# Side chains at the interface with a Legionella coiled-coil protein

The binder covers a helical surface of a Legionella coiled-coil protein, rich in leucine, isoleucine, valine and alanine, with charged residues alongside. It is an 88-residue minibinder that meets this surface with its second and third helices.

Target sequence: MPEGLFKCAYDDNPESYIQEIRSDLLVLNENTNANSVQFLASRIARKINVLVCLCQLHEKKIPQSYTASLTIQTLATRQQWLQQLEHKIHSLEEQKQSLARRLTECLKRSPRDDQAILILQKDLGELEKQITLAKETEKKMTS

Starting binder sequence: MSEEKEREELEKKLEKLKKKAKKKKIKSSKDFIKILLDLIELLAKLIKRLKKSDDVEKSEDYKLIYEVLMAMAELLRSYIKFPKEEQK

Predicted starting complex, target first:
């Protein structure tokens, strides 16, 4: 059965979403620039939609007027999460390509800048971990 | 305090926060964030209640949780539209 279309959260722990929203709100409170505000606010909105989805999945007694709105937002939230996740993966892979190119140039340099090489290698390793986690999450959301 | 009375107190808190969000002229984006932080704390209390409420109170808790979430969504939408620069 295609329950994968209604798997709105890869994490069933609402407390973790609450803590993430609290943290994002505290960052917003520190007066970020306009682009950061839009990004963080959108991220908060998506987490709110996940909590709405969990509410609907776990309690069927919500009045129908609320449930109709939740059902539409639940599908949009899952598609938004998938779209954001795919966008994040693409962005990370572009960053990885950029760092890999910079590492290649540093390795061609004579004499070598060992500190720059070490930093780039560390950053590439961190990007690899993030890409792997994001792809595993995407696979779970589409299965 | 009974679980029904506690829920009613949380419901009153929600209505107070909704009133703050609608009736006051918000002068700064930080005012939105302060109300949103109060709403998330209210939500945290409701989620905790949900884990120990009986079936009758769970149904009422879900209704209130939905109302808190919708209030947060509307306030966040207003926050996004609010001018962020110190124009004044």

All structures and binding effects here are a computer model's estimates, presumably sensible but never measured. Each step makes substitutions in the reference, the best binder so far, which is initially the starting design.

## Step 1: L76K

What happens when lysine replaces leucine in helix 3?

Result: Binding is predicted to be severely impaired. Binder L76 rests against target A41, I44 and A45, whereas the lysine variant has no reliable docked position. This nonpolar patch probably cannot compensate a charge for the water it gives up.

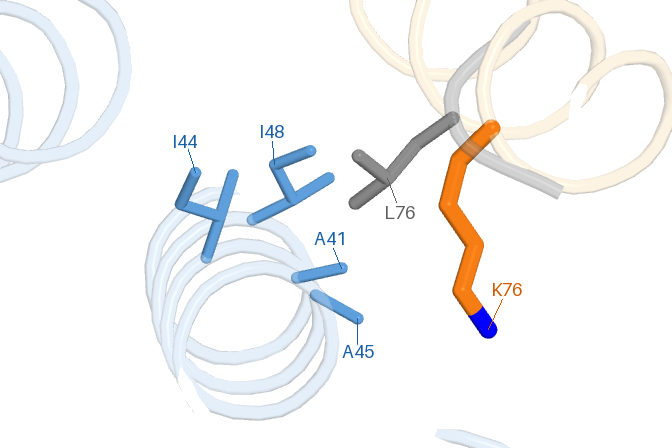
L76K overlaid on the reference pose by target A41, I44, A45 and I48, with the old side chain gray, the new orange and target residues blue. In every panel, a dashed line is a polar contact in that particular model; the discussion ignores those that don't recur across predictions.

## Step 2: I33Y + K51N + Y62K

How does the binder fare with two substitutions in helix 2 and one in helix 3?

Result: Predicted affinity decreases sharply, and the docking becomes uncertain. In the reference, binder I33 touches target L25, L28 and N29, binder K51 pairs with target E15, and binder Y62 lies against target H58 and E59. Added bulk, a lost charge or a lost ring could each contribute.

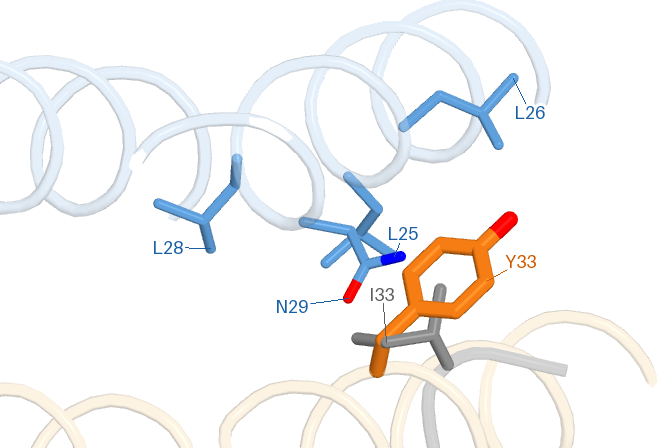
I33Y beside target L25, L26, L28 and N29.

## Step 3: E41Q

What follows from exchanging a helix 2 acid for its amide?

Result: Predicted affinity is essentially unchanged, so the reference stays. Binder E41 forms a salt bridge with target R22, while the neutral glutamine finds no lasting partner. In this background, the ion pair appears dispensable.

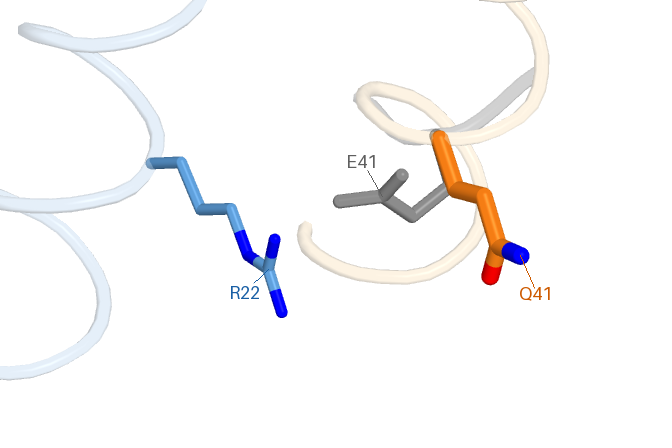
E41Q beside target R22.

## Step 4: Y79F

What is the effect of removing a hydroxyl late in helix 3?

Result: The modelled interface improves, and Y79F enters the reference. Both rings sit against target L28 and V37. These side chains offer a hydroxyl no hydrogen bond, so the purely nonpolar phenylalanine plausibly suits them better.

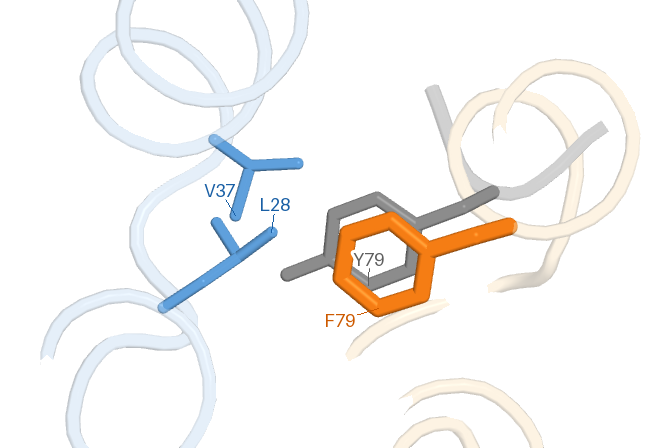
Y79F beside target L28 and V37.

## Step 5: L37F + R77V + E85K

How do a ring in helix 2, a valine in helix 3 and a charge reversal near the C-terminus combine?

Result: The combination is predicted to impair binding. Binder F37 keeps leucine's partners, target L25 and L26. Binder V77 still touches target Q73 but lacks arginine's hydrogen bond to target S69, and binder K85 loses a marginal contact with target T32. The missing hydrogen bond is one possible cause.

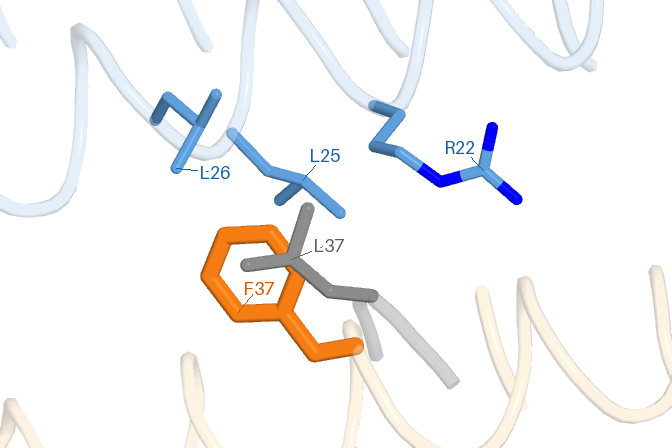
L37F beside target R22, L25 and L26.

## Step 6: K48R

What does swapping one basic residue for another in helix 2 do?

Result: The modelled interface deteriorates drastically, leaving no dependable placement for the binder. Binder K48 only grazes target E15, and arginine preserves its charge, so the contacts do not explain this.

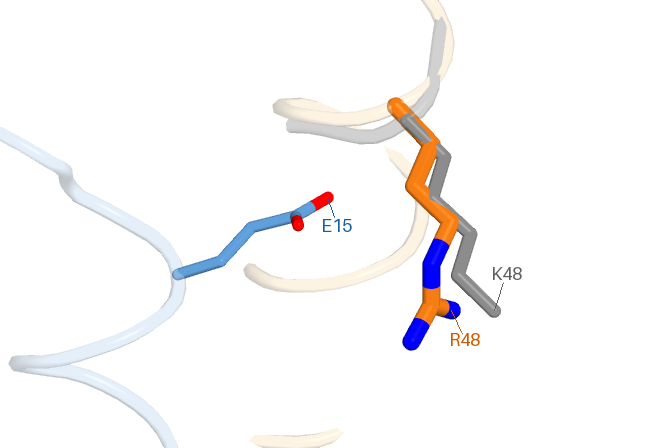
K48R beside target E15.

## Step 7: L37A + Y66E + E85L

What comes of shortening a helix 2 leucine, putting an acid in helix 3 and removing one near the C-terminus?

Result: A large decrease in affinity is predicted, with no trustworthy docking. Alanine is probably too short to cover target L25 and L26 as binder L37 does. Glutamate puts a charge where the binder's Y66 ring meets target V52, I62 and Y66. Binder E85 only brushes target T32 and seems a less likely cause.

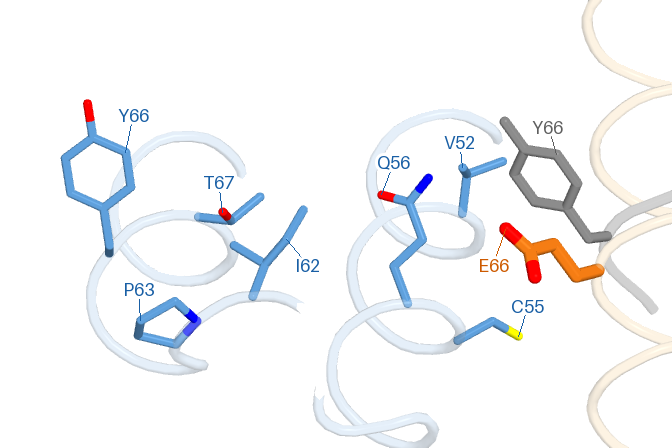
Y66E beside target V52, C55, I62 and Y66.

## Step 8: L69V + R77V

How does helix 3 respond to two valines?

Result: The pair is predicted to impair binding greatly, and the binder's position is unresolved. Binder L69 reaches target I48, L51 and V52, while binder R77 contacts target S69 and Q73. Valine is shorter and less favorable in helices than either. R77V also appears in the milder loss of step 5, which casts suspicion on L69V without isolating it.

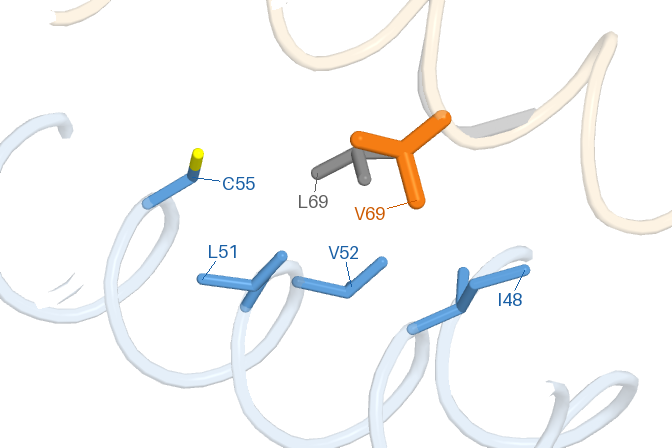
L69V overlaid on the reference pose by target I48, L51, V52 and C55.

## Step 9: L36Y + L43Y + R77Q

What happens with two tyrosines in helix 2 and a glutamine in helix 3?

Result: Predicted affinity decreases. Binder Y36 still meets target L25, and binder Y43 adds target L51 to its I18 contact. Binder Q77 trades target S69 and Q73 for a faint touch on T74 and L75. The binder shifts, perhaps to accommodate the rings, and its I33, L37 and I40 lose target L28, L26 and I21 respectively, despite some gains elsewhere.

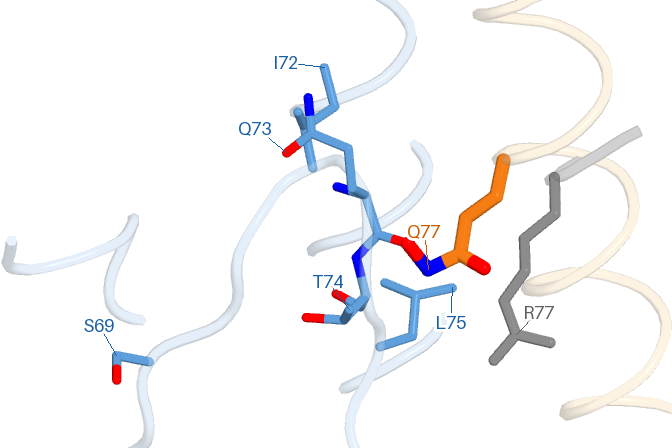
R77Q beside target S69, Q73, T74 and L75.

## Step 10: I40R + L69G + M70A

What follows from an arginine in helix 2 and two very small residues in helix 3?

Result: The modelled interface deteriorates badly, and the binder docks differently. Binder position 40 leaves target I18 and I21, its arginine hydrogen-bonding to target N49 and touching V52. Binder G69 and A70 lose their predecessors' packing around target V52 and make only glancing contacts. Adding charge while stripping nonpolar bulk probably undermines the original fit.

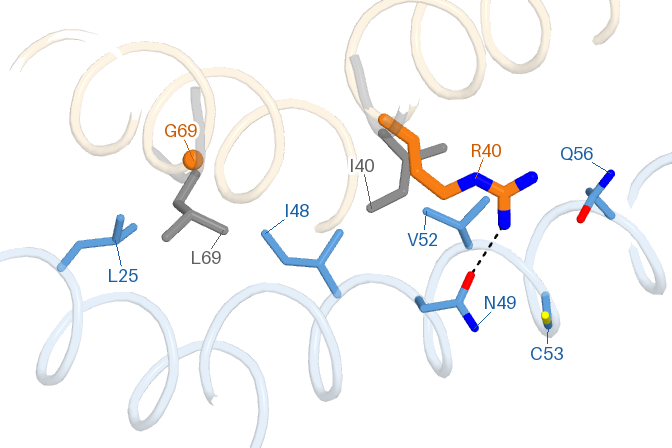
I40R + L69G with the old binder overlaid on the new pose, by target L25, I48, N49 and V52.

## Step 11: I26L + K48R

How does K48R fare alongside a substitution in a binder loop?

Result: Together they are predicted to improve binding, and both join the reference. Binder position 26 stays off the target, and R48 grazes target E15 just as lysine does. Elsewhere, binder Y66 gains hydrogen bonds to target E59 and the C55 backbone, while binder Y62 and M70 each lose a contact. Given step 6, I26L seems to matter, perhaps through the binder's own fold, but its contacts offer no explanation.

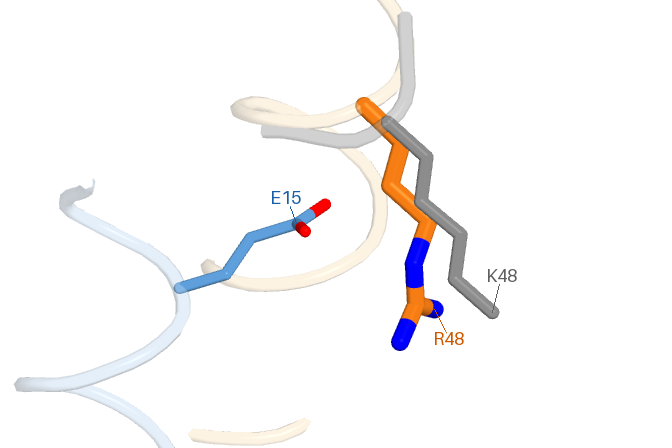
K48R beside target E15.

## Step 12: I33V + E41M + F79Q

What is the effect of a smaller residue and a neutralized acid in helix 2, with a polar residue in helix 3?

Result: Predicted affinity falls steeply, and no convincing complex emerges. The substitutions trim binder I33 at target L28 and N29, remove the salt bridge to target R22, and replace the ring covering target L28, V37 and A41. An amide is probably a poor match for that last patch, though its share is unknown.

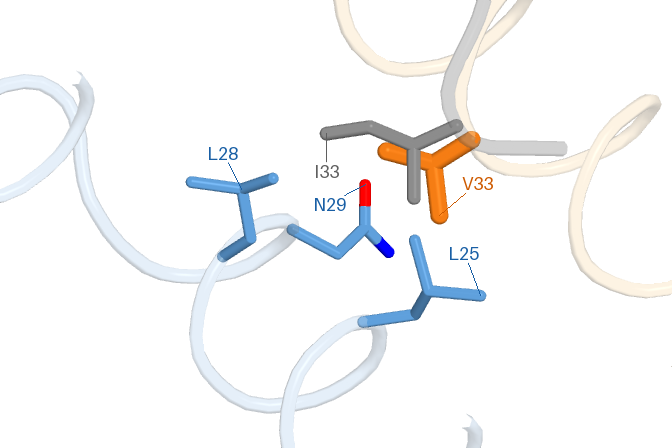
I33V overlaid on the reference pose by target L25, L28 and N29.

## Step 13: E41Q

What does this helix 2 substitution do in the current reference?

Result: This time it is predicted to impair binding severely. The salt bridge to target R22 disappears as in step 3, but binder Y66 also loses its hydrogen bonds to target C55 and E59. Binder Y62 and I65 pick up contacts without making up the loss. The ion pair may help hold this particular arrangement, so tolerance in one background need not transfer.

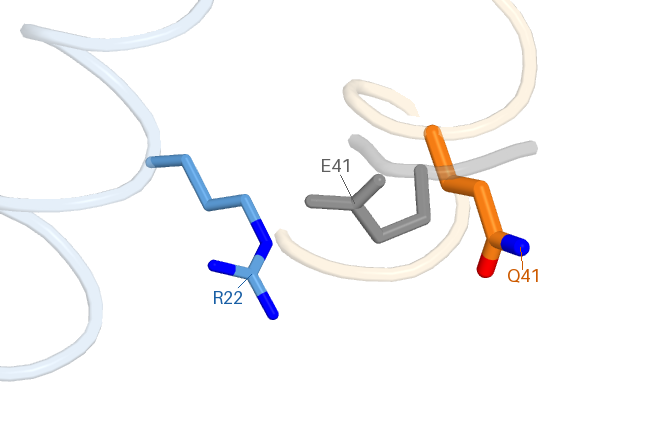
E41Q beside target R22.

## Step 14: E41D + Y62R

How do a shorter acid in helix 2 and an arginine in helix 3 perform?

Result: The modelled interface deteriorates greatly, to the point that the docking is unreliable. Aspartate keeps the charge but may not reach target R22. Arginine removes the ring lying against target C55 and E59. Either could be responsible.

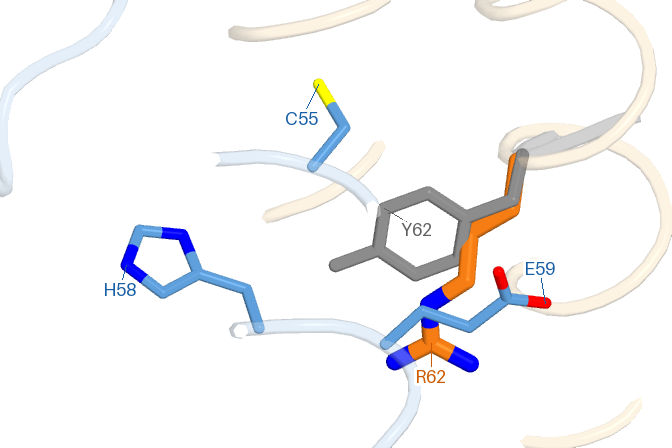
Y62R overlaid on the reference pose by target C55, H58 and E59.

## Step 15: I40V + I47F + I80V

What happens when two helix 2 isoleucines and one in helix 3 change size?

Result: Predicted affinity increases, and all three are carried forward. Binder F47 keeps target P14 and I18 and also reaches L51 and C55. Binder V40 moves from target I18 and I21 to R22, while binder V80 loosens its contact with target A41. Binder Y66 loses its hydrogen bond to the target C55 backbone. The broader reach of the ring plausibly outweighs these losses, although no variant tests it alone.

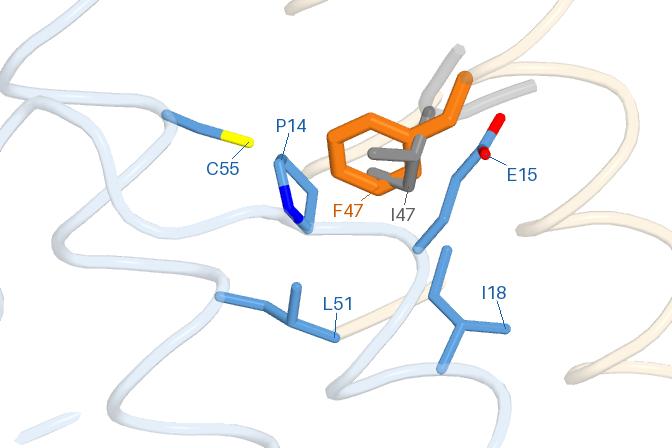
I47F beside target P14, I18, L51 and C55.

## Step 16: L39Y + L69V + R77V

How do the two helix 3 valines behave with a tyrosine added to helix 2?

Result: Binding is predicted to suffer heavily. Binder positions 39 and 77 have no stable target contact before or after, but binder V69 keeps only target V52, losing I48 and L51. The contact of binder F47 with target C55 and the hydrogen bond from binder Y66 to target E59 also vanish. As in step 8, position 69 appears to need leucine's reach.

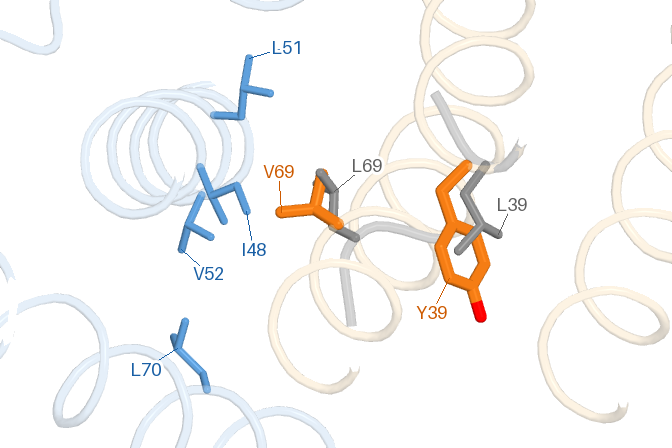
L69V + L39Y with target I48, L51, V52 and L70.

## Step 17: K63I + A73G

What comes of an isoleucine and a glycine in helix 3?

Result: The modelled interface is about as good as before, and neither substitution is kept. Binder I63 touches target E59 and K61, where lysine has no regular partner, while binder G73, like alanine, only skims target I48. Binder F47 and Y66 both lose target C55, so gains and losses may cancel.

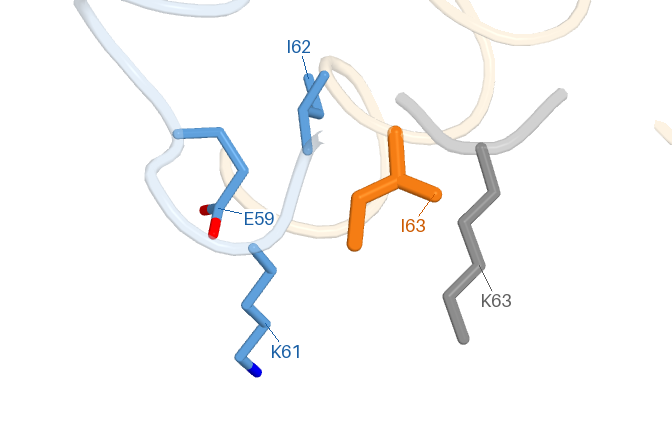
K63I beside target E59, K61 and I62.

## Step 18: L37F + Y66V

What follows from adding a ring to helix 2 and removing one from helix 3?

Result: Predicted affinity decreases. Binder F37 again retains target L25 and L26. Binder V66 keeps target C55 and reaches target I62 and Y66, but gives up target Q56 and the hydrogen bond to E59, which valine's side chain cannot make. That loss may matter, though L37F is present in the setback of step 5 too.

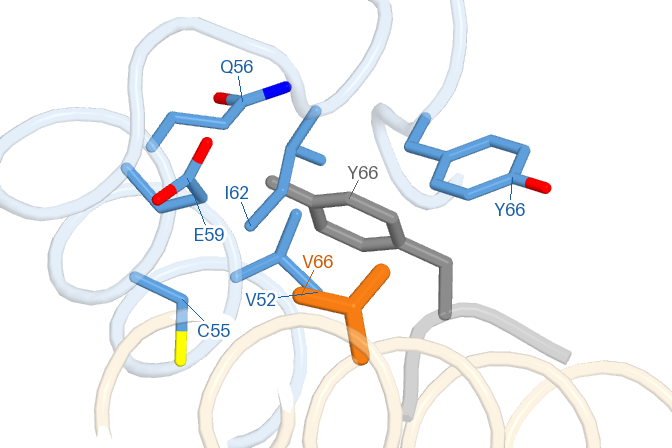
Y66V beside target C55, Q56, E59, I62 and Y66.

## What this target wants

The best design is the reference from step 15, carrying I26L + I40V + I47F + K48R + Y79F + I80V. Its interface is modelled with confidence, and its predicted binding is far better than that of the start.

Final binder sequence: MSEEKEREELEKKLEKLKKKAKKKKLKSSKDFIKILLDLVELLAKLFRRLKKSDDVEKSEDYKLIYEVLMAMAELLRSFVKFPKEEQK

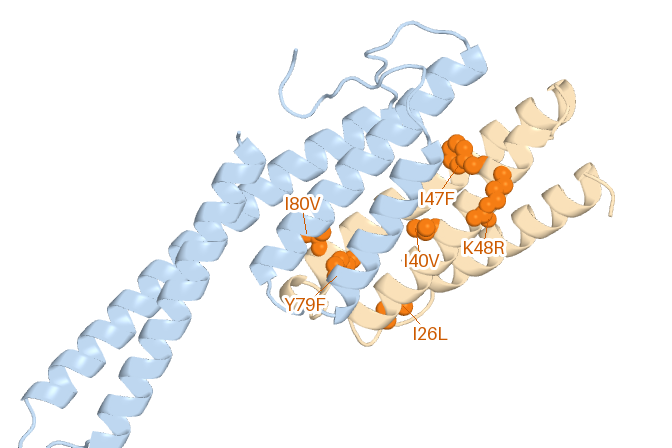
The final complex, with the target pale blue, the binder pale orange and side chains that differ from the start as orange spheres.

The predictions favor a nonpolar face on both binding helices. In helix 2, binder I33, L36 and L37 cover the target from L25 to N29, binder L43 meets target I18, and binder F47 spans target P14, I18, L51 and C55. In helix 3, binder L69 and M72 share target I48, binder L76 covers target A41, I44 and A45, and binder F79 suits target L28 and V37 better than tyrosine does.

Around this face, they favor keeping binder E41 opposite target R22, binder K51 opposite target E15, and tyrosines at binder positions 62 and 66 near target C55 and E59. Binder R48 is favored only in company with L26.

The clearest things to avoid are a positive charge at binder position 76 and, in the later background, a neutral amide at 41. Evidence from combined substitutions also argues against shortening binder L69, making position 40 charged or 79 polar, and enlarging the leucines at 36, 37 and 43.